# A nanobody at the surface of SigS

The starting design is a 116-residue nanobody that sits with its CDR2 and CDR3 loops against a mostly helical surface of the target, the RNA polymerase sigma factor SigS from Staphylococcus aureus. Every structure and outcome here is a computed prediction, untested by experiment.

Target sequence: MKFNDVYNKHHKIIHHLLKKYNISYNYDEYYQLLLIKMWQLSQIYKPSSKQSLSSFLFTRLNFYLIDLFRQQNQLKDVILCENNSPTLTEQPTYFNEHDLRLQDIFKLLNQRERLWLKLYLEGYKQFEIAEIMSLSLSTIKLIKMSVKRKCQHNFN

Starting design: QLQLVESGGGLVQAGGSMRLSCAASGTISYYAMGWHRQAPGKQRELVAKIVGDDTLYDDSVKGRFTISRDNTKNTVYLQMNSLKVEDTAVYYCAAIPLRNVGQQYWGQGTQVTVSS

Backbone model:
């Protein structure tokens, strides 16, 4: 498979995923990471599989993006995103339910909570978020606790 | 180094409106942009912040002030409506790089005076 053919047909998956997780502040960096991963995935895709290339790319790119959040230590409580096991992520239905809850959570957040969560997902440490938002660390802790409560309440 | 130049300040009557501008020497989408103010004898306080499409306001100005940006002109605006005497201050534009948090750039400020 040639890179240009994969890109031209499937690059909108990357835009969709970045918008799904509200990636705004480092969009170009995440775009490049997902683009490289999409190419690598296209090289291992088996055309004889029952899964389409688009579905394969979407599923695997979505998990890769979640793993990037985890590696940056911003999703220690990624229970908000229901990513309990990498092997379970082969089930698109389970993953779609988790993704819907995250989108619903953003609708419940006030302006401070929304900005905090977007920065948190993009890898900023709590002290960096405090500086960006011009708030004290203790206020940031309260915002984090409020977001956590709202997520836990909606996952019951 | 990012340079910030404020303009648009001056004298206005209470109940009036004024728009401040902050022209930046670089690409503002890489920064958390904000307006702060310092009244005589008081500490500098946050007025409004814009990060990407997200905005925050101090409670004292919410509903009266609007922060906005034009990335093509590298300019941030503060629209101030229903001005009060207590809004009298020097207004400063500020920028925090999103890639290197901890370094903050400031303009020289513009005086806003609200008379009763």
């Amino acid at each position: 498979m040639k890179f240009n053919d994969v890109y031209n047909k499937h690059h909108k998956i990357i835009h969709h995923l970045l918008k799904k997780y509200n990636i705004s502040y480092n969009y170009d960096e995440y775009y490049q990471l997902l683009l490289i991963k999409m190419w690598q995935l296209s090289q291992i895709y088996k055309p004889s599989s029952k899964q389409s290339l688009s579905s394969f790319l979407f599923t695997r790119l979505n998990f890769y993006l979640i793993d990037l959040f985890r590696q940056q230590n911003q999703l220690k409580d990624v229970i908000l995103c229901e990513n309990n096991s990498p092997t379970l992520t082969e089930q698109p239905t389970y993953f779609n339910e988790h993704d819907l809850r995250l989108q619903d959570i953003f609708k419940l957040l006030n302006q401070r909570e929304r900005l905090w969560l977007k920065l948190y997902l993009e890898g900023y440490k709590q002290f960096e978020i405090a500086e960006i938002m011009s708030l004290s660390l203790s206020t940031i802790k309260l915002i984090k606790m409020s977001v956590k409560r709202k997520c836990q309440h909606n996952f019951n | 180094q990012l340079q910030l130049v404020e303009s648009g300040g001056g004298l206005v009557q209470a109940g009036g409106s004024m728009r401040l501008s902050c022209a930046a020497s670089g690409t503002i989408s890489y920064y958390a942009m904000g307006w702060h103010r310092q009244a005589p004898g008081k500490q500098r306080e946050l007025v409004a912040k814009i990060v990407g499409d997200d905005t925050l306001y101090d409670d004292s100005v919410k509903g009266r002030f609007t922060i906005s940006r034009d990335n093509t002109k590298n300019t941030v605006y503060l629209q101030m409506n229903s001005l009060k005497v207590e809004d009298t201050a020097v207004y400063y534009c500020a920028a925090i790089p999103l890639r290197n948090v901890g370094q903050q750039y400031w303009g020289q400020g513009t005086q806003v005076t609200v008379s009763s």

Numbering runs sequentially along each chain, with no antibody scheme, and residues belong to the binder unless marked as the target's.

In CDR2, K49 hydrogen bonds to target S134 and the backbone of target I132, while D54 forms salt bridges with target R114 and K118. V51 and L56 both rest against target L115. From CDR3, L98 and V101 meet target Y124 and I132, and framework residue L46 touches target S134. Each round edits the best design so far, called the incumbent, and is judged against it.

## CDR2 and the surface around target I132

Round 1. Is the K49Y/G102K variant predicted to be the better binder here?

Result: No, it is predicted to be far worse. Besides its hydrogen bonds, K49 lies along target I132 and M133, whereas G102 only grazes target E131. The variant cannot be placed reliably on the target, so its contacts are unknown, and neither edit can be blamed alone.

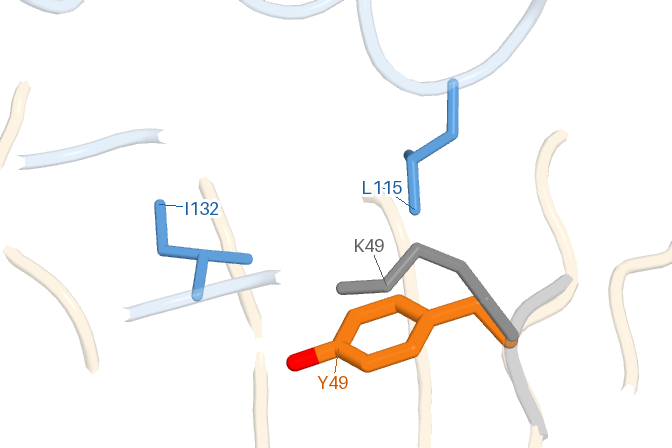
K49Y near target L115 and I132, with the old binder laid onto the new pose, the old side chain gray, the new one orange and target residues blue. Only one of the repeated predictions is pictured each time, with dashes for its possible hydrogen bonds; the text goes by what most predictions agree on, which may be fewer bonds.

Round 2. Does binding get worse or better with K49S?

Result: Far worse, according to the prediction. Again no dependable pose emerges, this time from a single edit. Serine is probably too short to make lysine's hydrogen bonds or cover target I132 and M133.

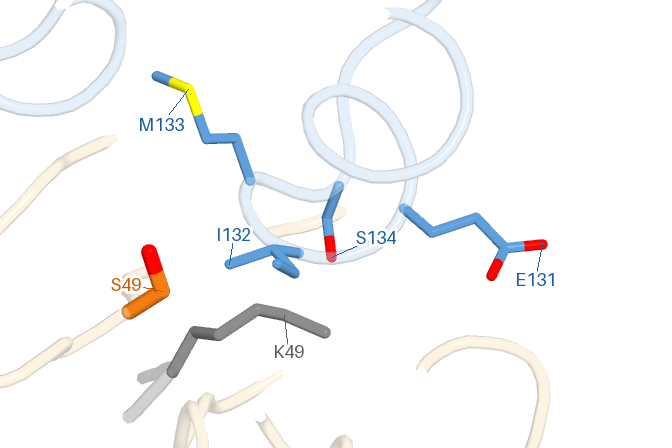
K49S beside target E131, I132, M133 and S134.

Round 3. Does D53E leave the target bound more firmly than the incumbent does?

Result: No, it is modelled as bound about as firmly. Neither acid keeps a lasting contact with the target, so the extra length seems to matter little. V51 slips off target I132 at no evident cost.

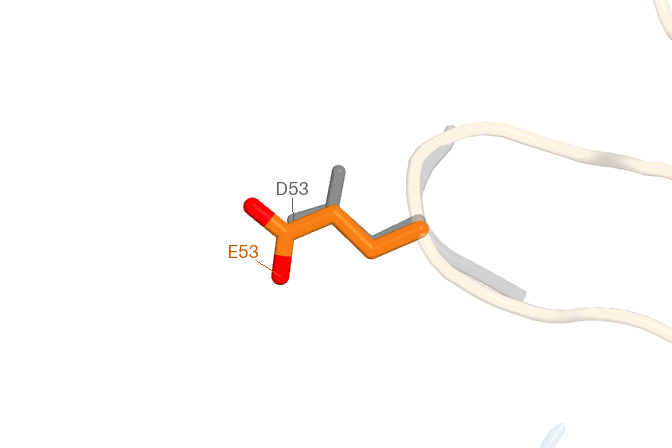
D53E, with no target residue close enough to draw.

Round 4. Can you order K49L/D54F without worrying about losing binding?

Result: No, binding is predicted to drop. L49 still touches target I132 but cannot make lysine's hydrogen bonds. F54 lies against target F106, R114, L115 and K118, giving up aspartate's salt bridges and its hydrogen bond to target Y25. Nonpolar contact seems a poor trade for these polar links, though the cost cannot be divided between the edits. The starting design remains the incumbent.

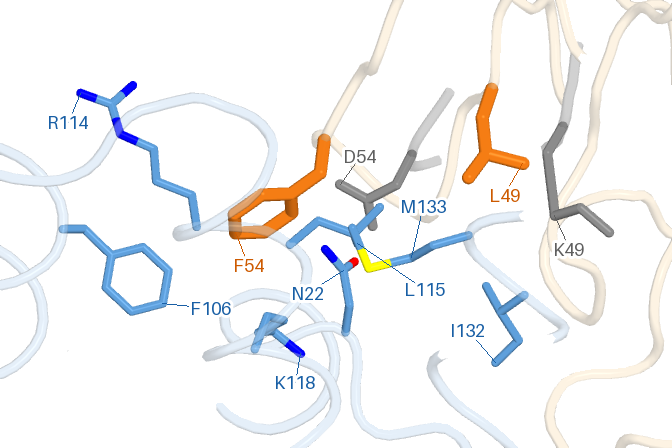
K49L/D54F among target F106, R114, L115, K118, I132 and M133.

## Position 56 and the surrounding loops

Round 5. Is S29I/L56I predicted to be the better binder?

Result: Yes, predicted slightly better. I56 fits against target Q111, R112, L115 and M133, just as leucine does, and neighbouring T55 gains a hydrogen bond to target Q111. Position 29, in CDR1, has no stable contact before or after. The source of the gain is unclear, and both edits pass into the new incumbent.

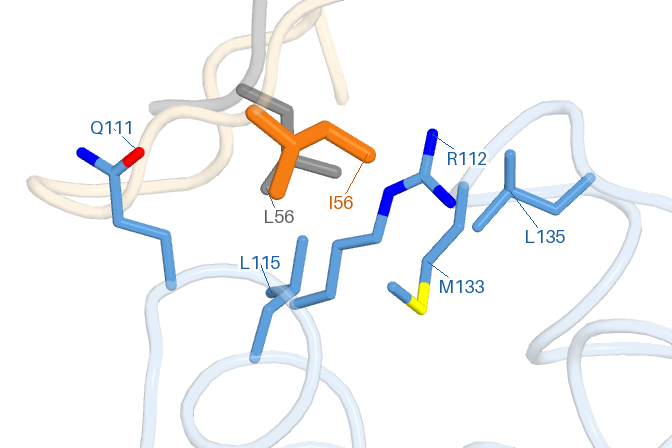
L56I among target Q111, R112, L115, M133 and L135.

Round 6. Which way does binding go with V101N?

Result: It is expected to get worse. Valine nestles among target Y124, E128, E131 and I132, while asparagine finds no lasting partner. Despite its glutamates, this patch probably offers mainly carbon surface, which suits a small nonpolar side chain. A new salt bridge from R99 to target E29 does not make up the loss.

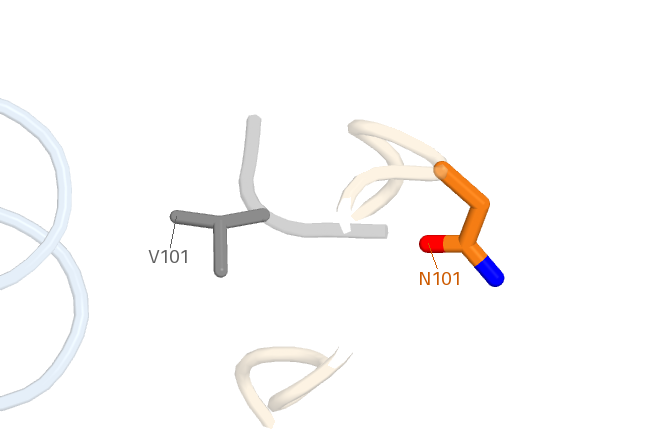
V101N, with the old binder laid onto the new pose and no target residue near enough to draw.

Round 7. Does I56L hold the target more firmly than the incumbent does?

Result: No, about as firmly in the prediction. Leucine returns to the same target residues that isoleucine covers. T55 loses its hydrogen bond to target Q111, while the G102 backbone gains one to target E131. The site appears to accept either isomer, and I56 stays.

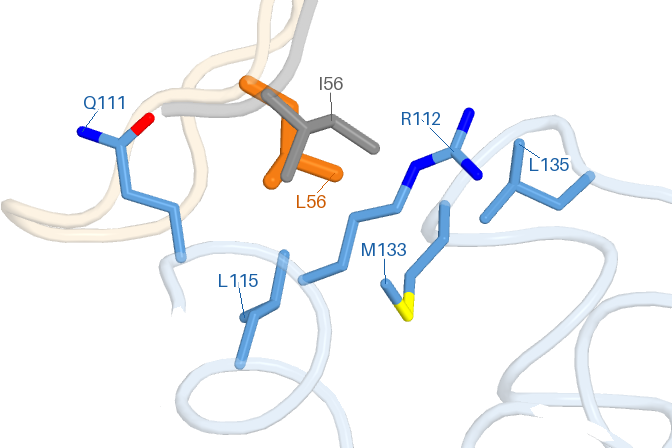
I56L against target Q111, R112, L115, M133 and L135.

Round 8. Can you order Y30N/I56L without expecting to lose binding?

Result: Yes, predicted binding holds steady. L56 again keeps isoleucine's contacts. In CDR1, Y30 has no regular partner and N30 merely brushes target Y25, which suggests that the aromatic ring contributes little here. The incumbent is unchanged.

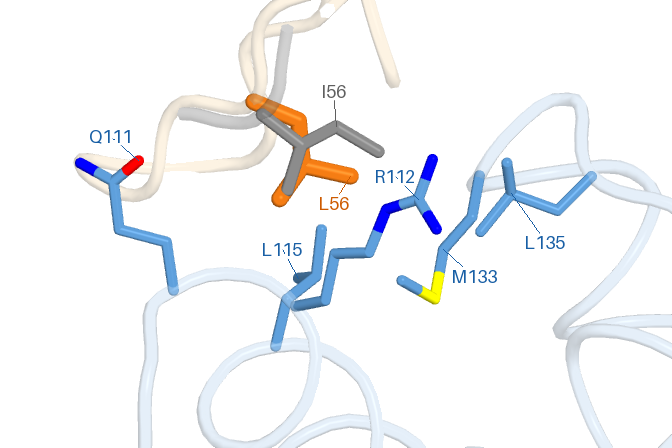
The I56L edit with target Q111, R112, L115, M133 and L135.

Round 9. Is T55P/G102R predicted to bind better?

Result: No, predicted comparable. Proline reduces threonine's hydrogen bond with target Q111 to a faint touch, and R102 loses glycine's glancing contact with target E131. Elsewhere, CDR3 sheds some nonpolar contact while R99 gains a hydrogen bond to target N26. These changes may offset one another, and neither edit is kept.

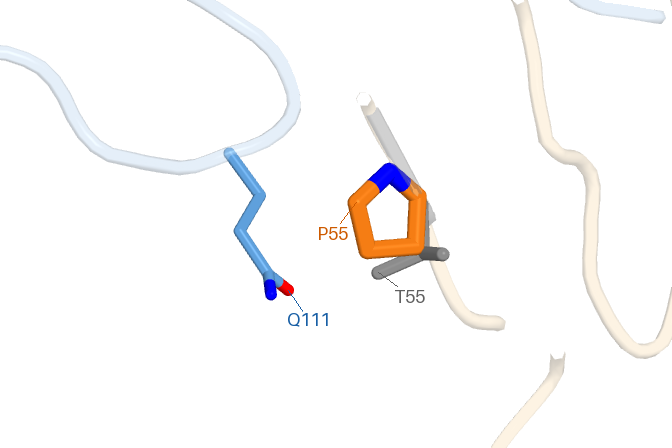
T55P beside target Q111.

## CDR3 and the target surface from Y124 to I132

Round 10. Does I96L make binding worse or better?

Result: Worse, the prediction says. Both side chains lean on target E131 and I132, so the local contacts do not explain the drop. Farther away, D54 loses its salt bridge to target R114. Moving the side chain's branch point may alter how the whole binder sits.

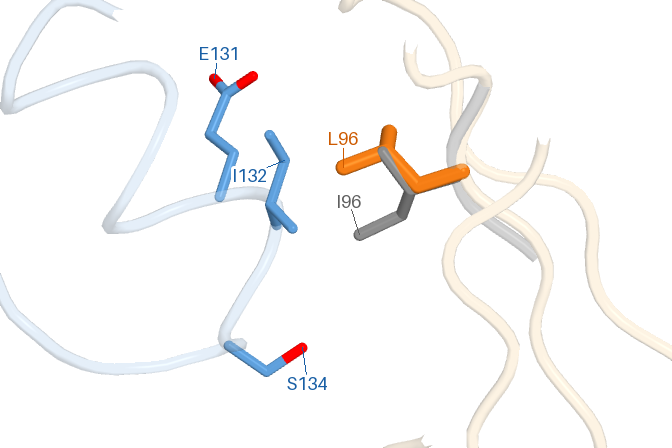
I96L next to target E131, I132 and S134.

Round 11. Is the target bound more firmly with V101K?

Result: No, it is modelled as bound far less firmly. Lysine leaves valine's place among target Y124, E128, E131 and I132 and only skims target F127. In CDR2, D54 also loses its links to target Y25 and R114. A positive charge might seem suited to the nearby glutamates, but lysine and asparagine together suggest that compact nonpolar fit matters more.

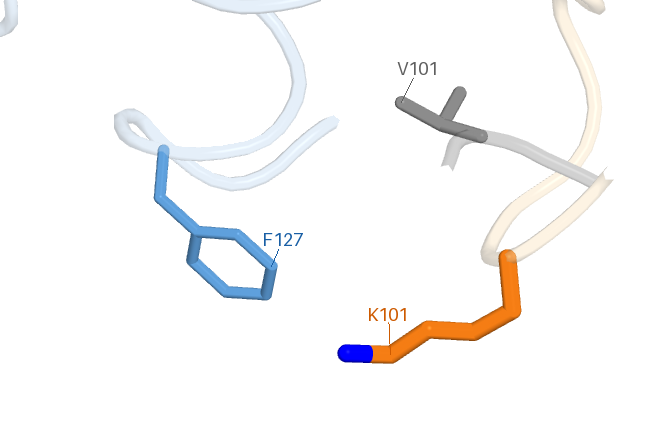
V101K near target F127, with the old binder laid onto the new pose.

Round 12. Can you choose Y30N/G102R without giving up binding?

Result: Yes, binding is expected to improve slightly. Position 30 has no persistent contact either way, and position 102 trades a light touch on target E131 for one on target F127. V51 regains target I132 while V101 loses target Y124. These contacts do not explain the gain, and each edit has already appeared in a neutral pair. Both join the incumbent.

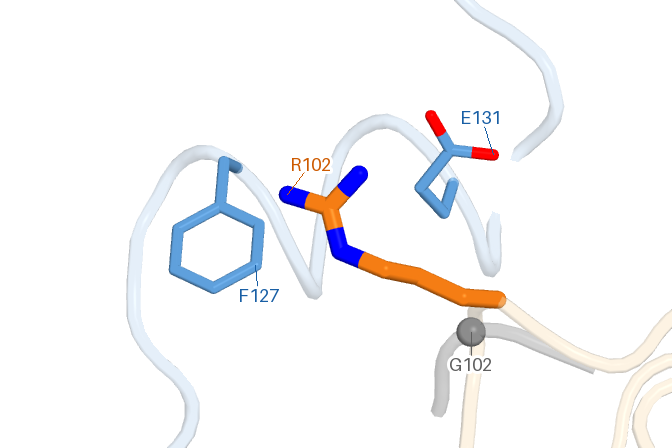
G102R near target F127 and E131.

Round 13. Is the L98Y variant predicted to be the better binder?

Result: No, predicted slightly worse. L98 touches target I132 and makes a backbone hydrogen bond to target Y124. Tyrosine keeps the former and reaches target Y21, but the hydrogen bond disappears. The larger ring may nudge the loop's backbone out of position.

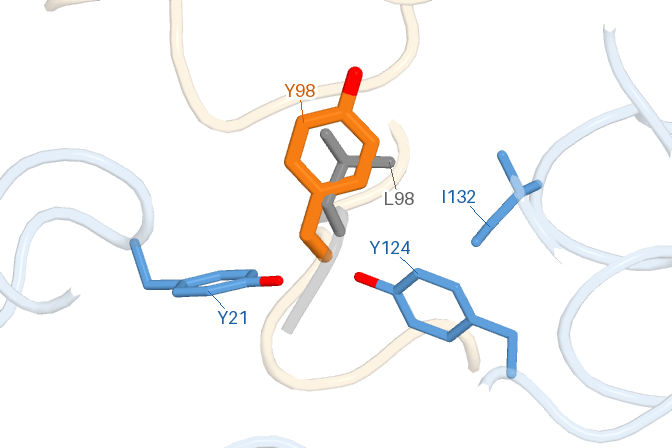
L98Y among target Y21, Y124 and I132, with the old binder laid onto the new pose.

## The flanks of CDR3 and CDR2

Round 14. Does binding get worse or better with I56L/Q104T?

Result: Worse, as computed. Q104 hydrogen bonds to target E131, which the shorter threonine hardly reaches. L56 keeps most of isoleucine's contacts but loses target M133. Since I56L alone is neutral in round 7, Q104T is the likelier cause, although the incumbent has changed since then.

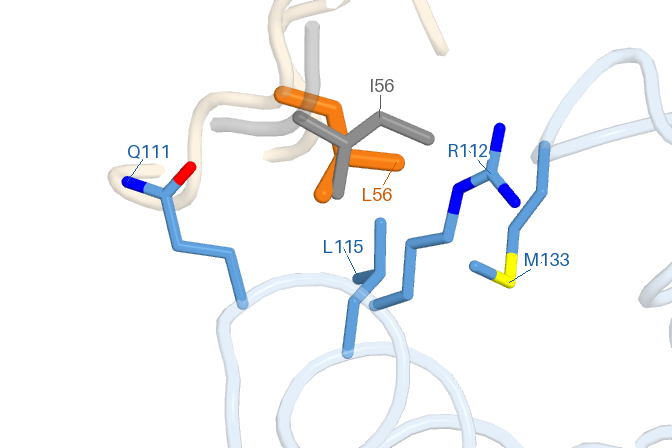
I56L beside target Q111, R112, L115 and M133.

Round 15. Does R102V/Q104S grip the target more firmly than the incumbent does?

Result: No, less firmly in the prediction. S104 loses the hydrogen bond to target E131. The binder also shifts, and position 102 moves from the edge of target F127 to lie against target F63 and I66. Shortening Q104 again accompanies a drop, which hints that its reach matters, but it is never edited alone.

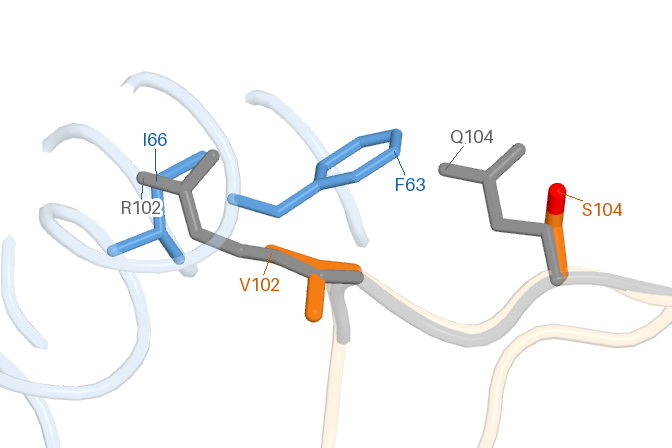
R102V/Q104S with target F63 and I66, the old binder laid onto the new pose.

Round 16. Can you order P97N without worrying about weaker binding?

Result: Yes, binding is predicted to improve. Neither proline nor asparagine holds a contact with the target, so the effect appears indirect. R99 now rests against target Y21 and hydrogen bonds to its backbone, while N30 gains a hydrogen bond to target N22. Removing proline's rigid ring may let the loops settle against this part of the target. The variant becomes the incumbent.

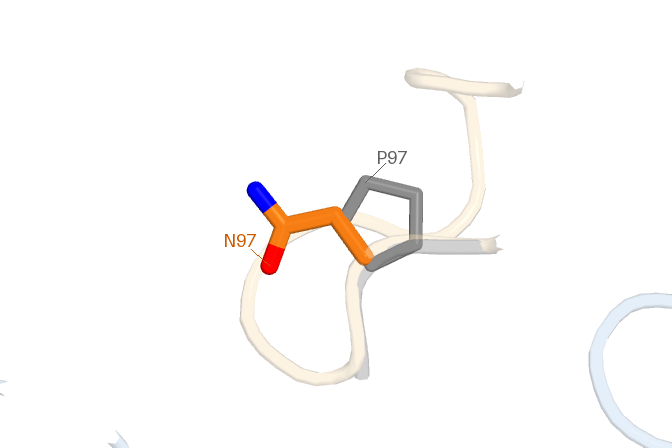
P97N, with the old binder laid onto the new pose and no target residue within drawing range.

Round 17. Is T55P/I56L predicted to be the better binder here?

Result: No, predicted comparable. Where T55 only grazes target Q111, the backbones of P55 and Y57 hydrogen bond to it. Meanwhile position 56 loses target M133 and D54 loses target L115. Gains and losses seem to balance, and the incumbent stays.

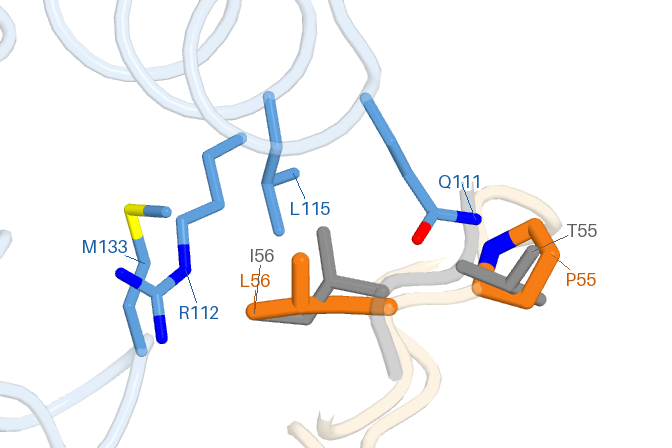
T55P/I56L against target Q111, R112, L115 and M133.

## The whole interface

The best design overall is the incumbent from round 16. It carries S29I/Y30N/L56I/P97N/G102R, has a confidently modelled interface and is predicted to bind far better than the start.

Final design: QLQLVESGGGLVQAGGSMRLSCAASGTIINYAMGWHRQAPGKQRELVAKIVGDDTIYDDSVKGRFTISRDNTKNTVYLQMNSLKVEDTAVYYCAAINLRNVRQQYWGQGTQVTVSS

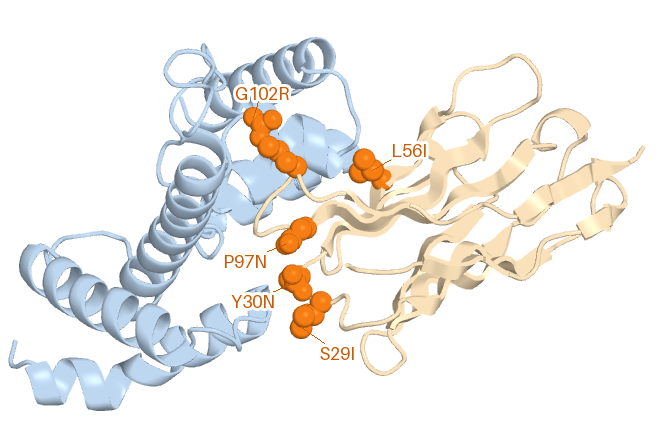
The final complex, with the target pale blue, the binder pale orange and side chains that differ from the start as orange spheres.

The predictions favor a binder that surrounds target I132 with aliphatic side chains and anchors them with polar links. V51, I96, L98 and V101 supply the nonpolar surface, while isoleucine or leucine at 56 covers the area around target L115. Lysine at 49 bonds to target S134 and the backbone of target I132, and every variant that replaces it fares worse. Aspartate at 54, facing target K118, and glutamine at 104, reaching target E131, also look worth keeping, though that evidence comes from paired edits.

Beyond this core, the predictions favor asparagine over proline at 97, with N30 and R99 hydrogen bonding around target Y21 and N22. In the final model, I29 also touches target N22 and R102 pairs with target D77, but their individual worth is unsettled. Positions 53 and 55 appear tolerant of the edits tried.

The changes to avoid, on these predictions, are replacing K49, putting a polar or charged side chain at 101, swapping I96 for leucine and, more mildly, enlarging L98 to tyrosine.